Scientist: How does a nanobody grip a site that mixes exposed strand backbone, small hydrophobic patches and charges of both signs? The target is a YCII-related domain-containing protein from Spirosomataceae.

Target sequence: MTQYAIIANDATDENALERRTAARTEHLENIKKLKASDNFIKAAAMLNDNGDMCGSIMLMQFEDRAAFDQYLASEAYVTQNVWGEIKVQEVKVAPI

Starting nanobody: QVQLQESGGGLVQPGGSLRLSCAASGLTSSIMMMGWFRQAPGKEREFVAMIDRVGTRTDYADSVKGRFTISRDNGKNTVYLQMDSLKPEDTAVYYCAASSAYYRDYYRPERYDSWGQGTQVTVSS

Modelled complex:
Amino acid sequence: MTQYAIIANDATDENALERRTAARTEHLENIKKLKASDNFIKAAAMLNDNGDMCGSIMLMQFEDRAAFDQYLASEAYVTQNVWGEIKVQEVKVAPI
Amino acid sequence: QVQLQESGGGLVQPGGSLRLSCAASGLTSSIMMMGWFRQAPGKEREFVAMIDRVGTRTDYADSVKGRFTISRDNGKNTVYLQMDSLKPEDTAVYYCAASSAYYRDYYRPERYDSWGQGTQVTVSS
């Protein structure tokens, strides 16, 4: 499998945190399914200086970039406009 | 490094059509969104259309909505701009642009880190 890092910052409008909160249950349920299919490695919410969630770091793996792109198109934080900036980097996760 | 090459510009009469193409090469796996911008003489470069990497998000400037369609060839890293019902106001140099990140404010030229050299579109009777 090919491994990908998502580094995403939430949108900066006043309703962004509310959208994240509303989307979070669906996001986490989909992560459980991706874990069961061996597509999910690890994730973390980014925190600002006030301790509020303001972004995501995700480590994922898929057969190829096309499979990753299909996942990304359906990601709850994408479809519900939680993420305002999204970068994707191919990575190699250390096997620890 | 992403390189962009536009093609398909030319001279057309009002009401006519043109199809612009933008071929991407190099580190195309890094592309998260692509767009078209245009610049008329004496004016600032303005947003025309955007498509994200997966093709599920598109947007258009209000001045071209319903007349222009952005699309991509999934297998070839090529983005198209179909321009129909062309008006003299559409006369400009059209630039293809790409970004290594998706941004919600994709209408801003500053969000794009790769640019083609442009293709001239002239709409004249």

Colleague: Its CDR2 lies against the target's helices, while CDR3 hydrogen-bonds along a strand. Numbering is sequential along each chain, not an antibody scheme. All structures and binding effects here are model predictions, so experiments might disagree.

Scientist: Binder T56, in CDR2, only grazes target A73. Does T56->I leave the target bound more firmly?

Colleague: Yes, more firmly in the prediction, so this becomes the parent sequence, the base for further mutations. I56 rests against target V78, probably a better match for a nonpolar side chain, although binder R57 loses its hydrogen bond to that valine's backbone.

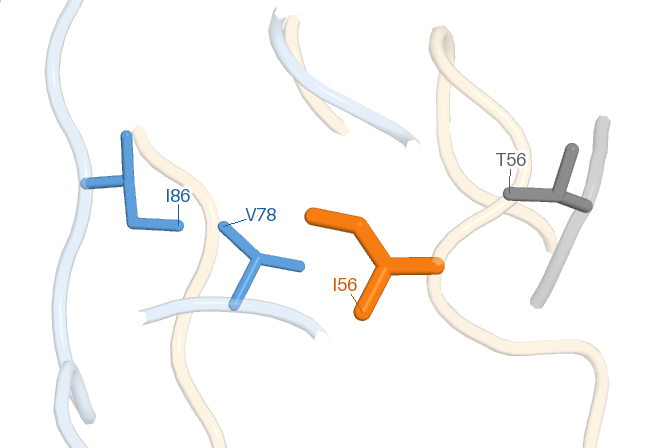
T56->I near target V78 and I86, with the old side chain gray, the new one orange and target residues blue. Only one of the repeated predictions is pictured each time, with dashes for its possible hydrogen bonds; only those that persist from model to model count as bonds in the text.

Scientist: Binder Y102, in CDR3, touches target I86 and shares a backbone hydrogen bond with it. Assume Y102->W is introduced. Is binding predicted to drop?

Colleague: No, it's predicted to stay level, and the parent sequence stands. W102 keeps those contacts and adds target G84, but binder V54 and I56 lose contacts on the helices, perhaps cancelling the gain.

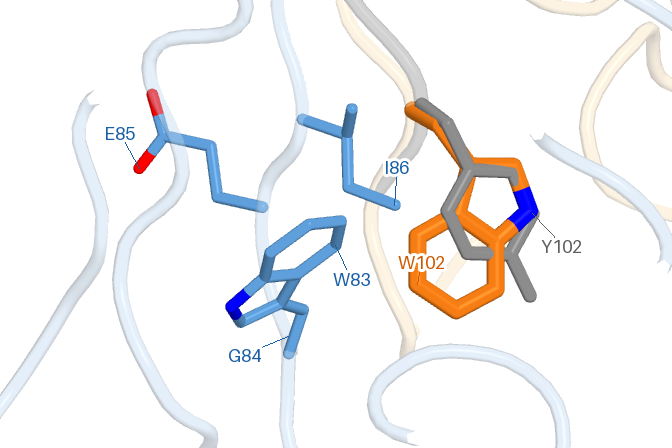
Y102->W beside target G84, E85 and I86.

Scientist: Binder R53 lies against target R65 and salt-bridges D69. Binder R104 touches target A11 and G84 and salt-bridges D13, near the like-charged R19. Is the interaction likely to be reinforced by R53->K + R104->M?

Colleague: No, likely undermined. K53 keeps its salt bridge but stops touching target R65, while M104 holds target G84 and loses A11 and D13. This design alone cannot separate the two effects.

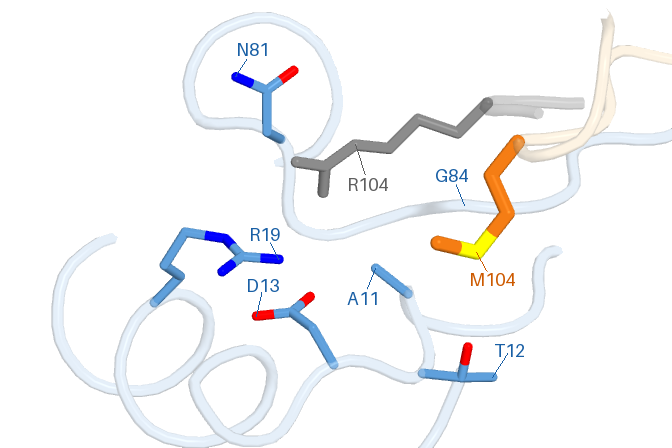
R104->M near target A11, D13, R19 and G84.

Scientist: Binder Y103 leans on target E85. Rank Y103->R against the parent sequence: which binds more strongly?

Colleague: The parent sequence, by a wide predicted margin. R103 gains a salt bridge with target E85, yet binder I56 loses target V78. The aromatic ring may provide support that charge pairing cannot replace.

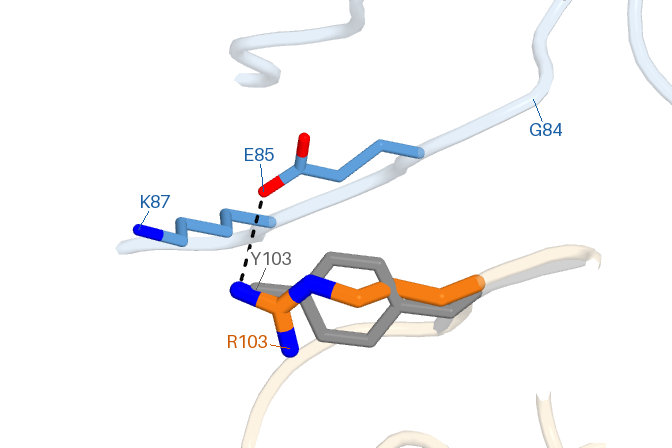
Y103->R beside target E85 and K87.

Scientist: Binder I56 sits against target V78. Is binding preserved in the I56->L design?

Colleague: No, it's predicted to be reduced. L56 touches both V78 and T79 on the target, so the contacts don't explain the loss. Isoleucine's branching close to the backbone may fit better.

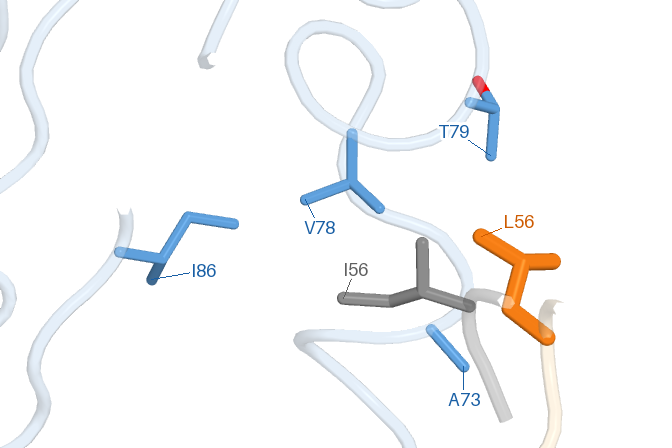
I56->L near target A73, V78 and T79.

Scientist: Binder R53 spans target R65 and D69. I'm curious whether R53->W holds the target more firmly.

Colleague: No, less firmly, as modelled. W53 contacts target D69, L72 and A73 and hydrogen-bonds to the D69 backbone. That apparently cannot repay losing the salt bridge, along with binder I56's contact with target V78.

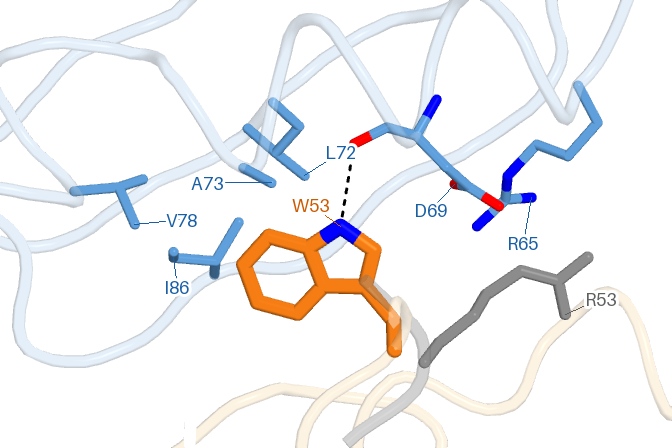
R53->W among target R65, D69, L72 and A73.

Scientist: Suppose R53->Y replaces that same salt-bridging arginine. Is binding predicted to drop?

Colleague: Yes, predicted to drop sharply. No reliable bound arrangement emerges, so there are no new contacts to describe. Losing the charge opposite target D69 is one plausible cause.

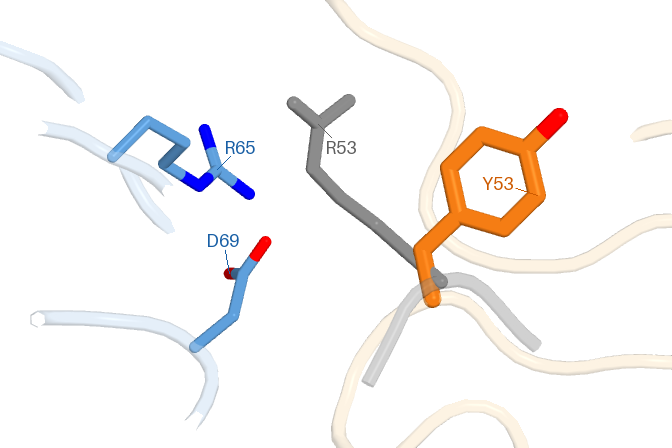
R53->Y with target R65 and D69.

Scientist: Binder R104 pairs with target D13 and touches A11 and G84. Is R104->I likely to reinforce the interaction?

Colleague: No, it's predicted to leave it as is, so the parent sequence stays. I104 touches target N81 and G84 and keeps the backbone hydrogen bond to G84. The salt bridge therefore seems dispensable, perhaps because arginine also suffers repulsion from target R19.

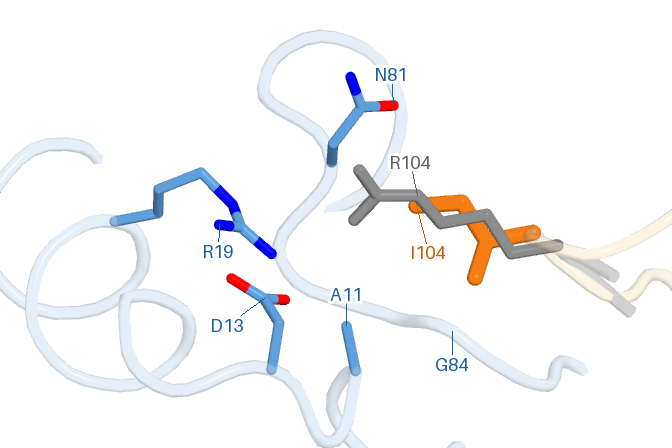
R104->I near target D13, R19, N81 and G84.

Scientist: Binder A101 touches target K87, and binder Y102 lies on target I86. Which binds more strongly, A101->G + Y102->F or the parent sequence?

Colleague: The parent sequence is predicted to be far stronger. F102 retains the tyrosine's contacts, but G101 hardly reaches target I86 and K87. Lost packing and a floppier loop could be responsible, though the missing hydroxyl may also matter.

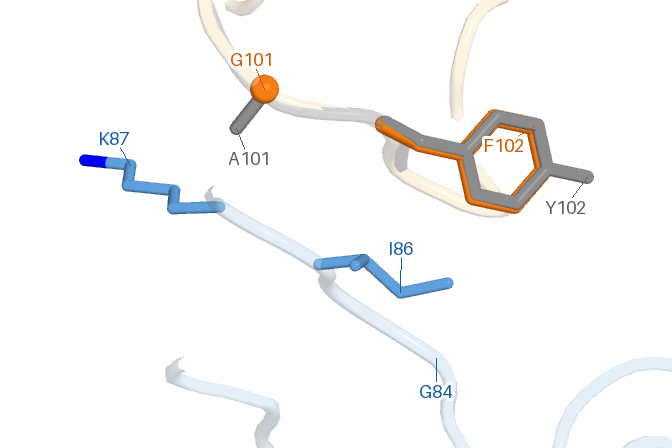
A101->G + Y102->F beside target G84, I86 and K87.

Scientist: Back to binder Y103, which rests on target E85. Is binding preserved with Y103->E?

Colleague: No, predicted binding is greatly reduced, and the nanobody cannot be placed with confidence. Repulsion between the two glutamates is a reasonable guess.

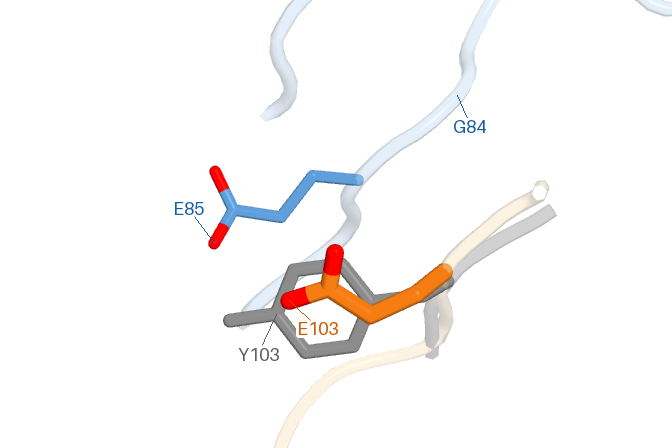
Y103->E with target G84 and E85.

Scientist: Binder R104 sits near both target D13 and R19. I'd like your view on whether R104->Q gives a firmer hold.

Colleague: Yes, a firmer one is expected, and this becomes the parent sequence. Q104 keeps target A11 and G84 and hydrogen-bonds to both the side chain and backbone of T12. A neutral amide plausibly suits this polar spot while avoiding repulsion. Elsewhere, binder M32, I56 and R57 pick up contacts with target I86, A73 and V78, respectively.

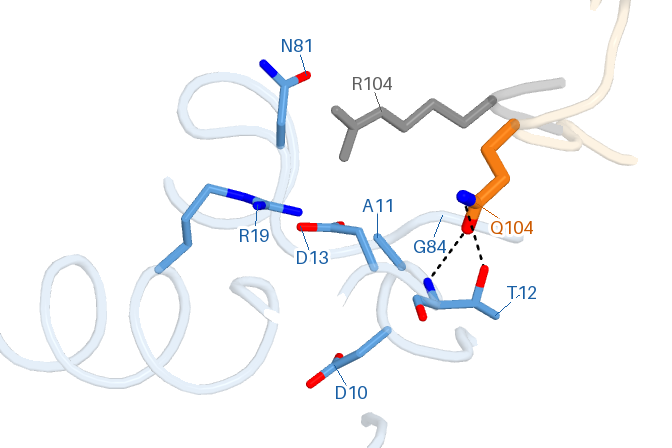
R104->Q among target A11, T12, D13, R19 and G84.

Scientist: Binder S29, in CDR1, hydrogen-bonds through its backbone to target R65, and binder A101 meets target K87. Assume S29->N + A101->V is introduced. Is binding predicted to drop?

Colleague: No, it's predicted to rise, and both mutations join the parent sequence. N29 keeps the bond and also nestles against target R65, while V101 covers target E85 as well as K87. Fuller packing probably helps, but neither mutation can be credited alone.

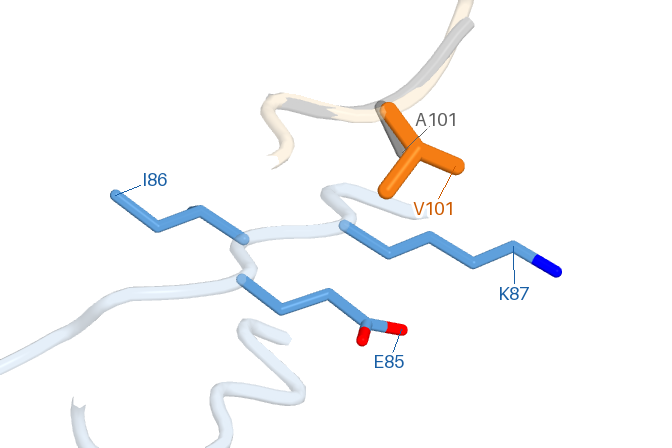
A101->V beside target E85, I86 and K87.

Scientist: Binder R53 still contacts target R65 and D69. Is the interaction likely to be reinforced by R53->K alone?

Colleague: No, the prediction has it undermined. K53 salt-bridges target D69 and remains near the positive R65 without resting on it, and binder I56 loses target V78. Arginine's longer reach and flat end seem to matter beyond its charge.

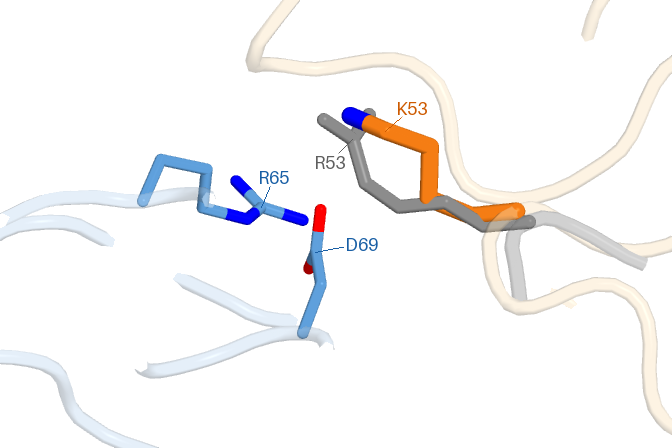
R53->K near target R65 and D69.

Scientist: Binder Y103 still touches target E85. How does Y103->E rank against the present parent sequence?

Colleague: The parent sequence is computed to bind more strongly. This time E103 can be placed, and it lies against target E85, which supports the idea of charge repulsion.

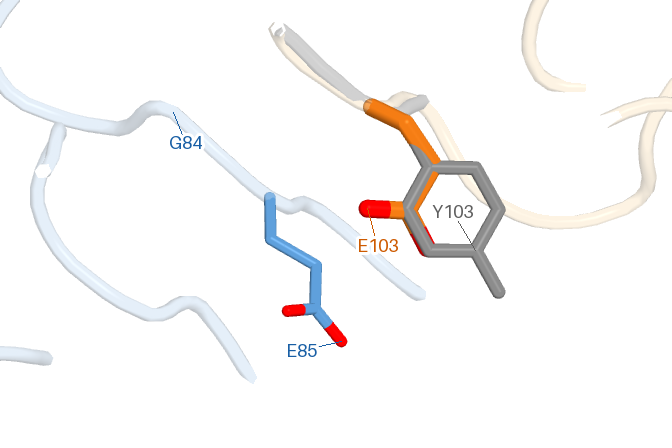
Y103->E beside target G84 and E85.

Scientist: Binder R53 salt-bridges target D69, and binder Q104 hydrogen-bonds to target T12. Is binding preserved with R53->N + Q104->S?

Colleague: No, it's predicted to fall steeply. N53 offers target D69 only a hydrogen bond, and S104 keeps target G84 but loses A11 and T12. Both side chains may be too short, though their shares of the loss are unknown.

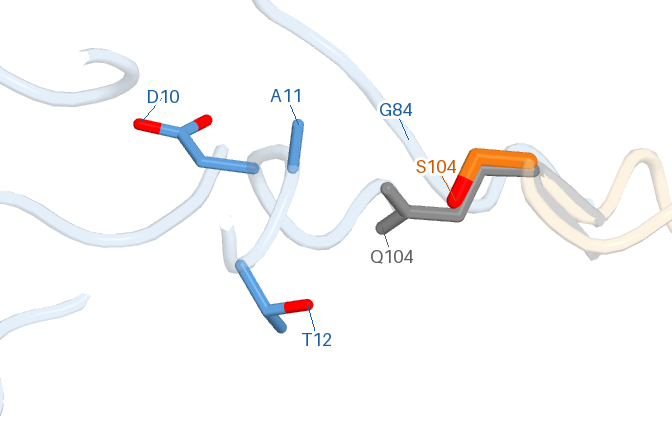
Q104->S near target A11, T12 and G84.

Scientist: Binder Q104 also shares a backbone hydrogen bond with target G84, while binder D105 has no lasting target contact. Does Q104->P + D105->G leave the target bound more firmly?

Colleague: No, far less firmly in the model. P104 touches target G84 and E85 but loses the hydrogen bonds, and G105 likewise finds no steady partner. Proline has no backbone NH to donate, which probably hurts, although glycine may also loosen the loop.

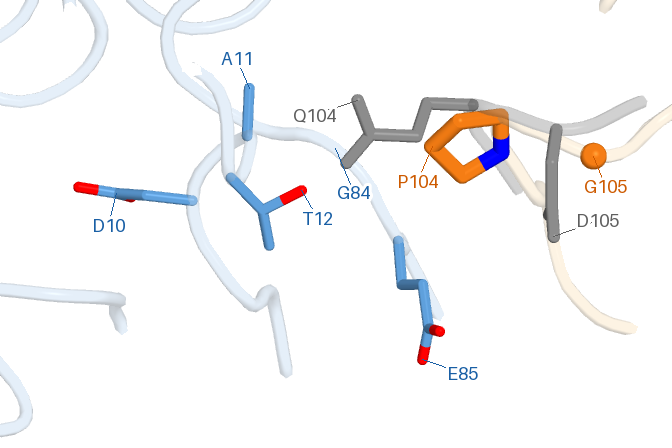
Q104->P + D105->G near target T12, G84 and E85.

Scientist: Which design comes out best overall?

Colleague: The one carrying S29->N + T56->I + A101->V + R104->Q. It is predicted to bind far better than the start, with a confidently modelled interface.

Final sequence: QVQLQESGGGLVQPGGSLRLSCAASGLTNSIMMMGWFRQAPGKEREFVAMIDRVGIRTDYADSVKGRFTISRDNGKNTVYLQMDSLKPEDTAVYYCAASSVYYQDYYRPERYDSWGQGTQVTVSS

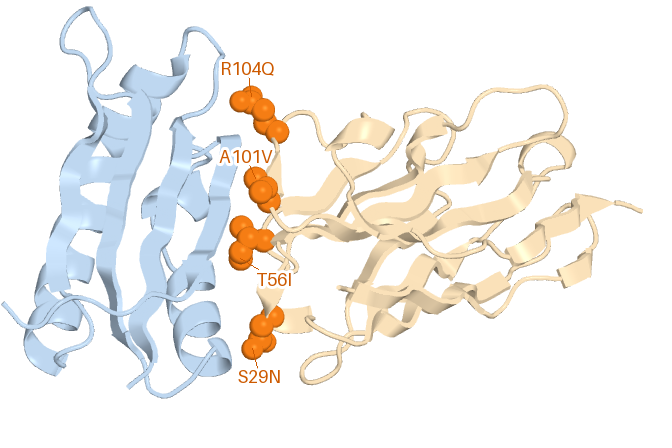
The whole final complex, with the target pale blue, the binder pale orange and the mutated side chains as orange spheres.

Scientist: So what does this target want from a binder?

Colleague: Along the strand, the predictions favor backbone hydrogen bonds from binder positions 102 and 104 to target I86 and G84. Tyrosine or tryptophan serves at 102, tyrosine is preferred at 103, and glutamine at 104 reaches target T12. Binder V101 and N29 are favored as a pair.

On the helices, they favor binder R53 against target R65 and D69, and binder I56 against target V78. Binder M32, V54 and R57 add contacts, but alternatives there are untested.

They argue against lysine or aromatics at binder position 53, leucine at 56, either charge at 103, and the combinations that put glycine or proline into CDR3 or shorten 53 and 104 together. Here, side-chain shape and well-placed hydrogen bonds appear to count for more than an extra salt bridge.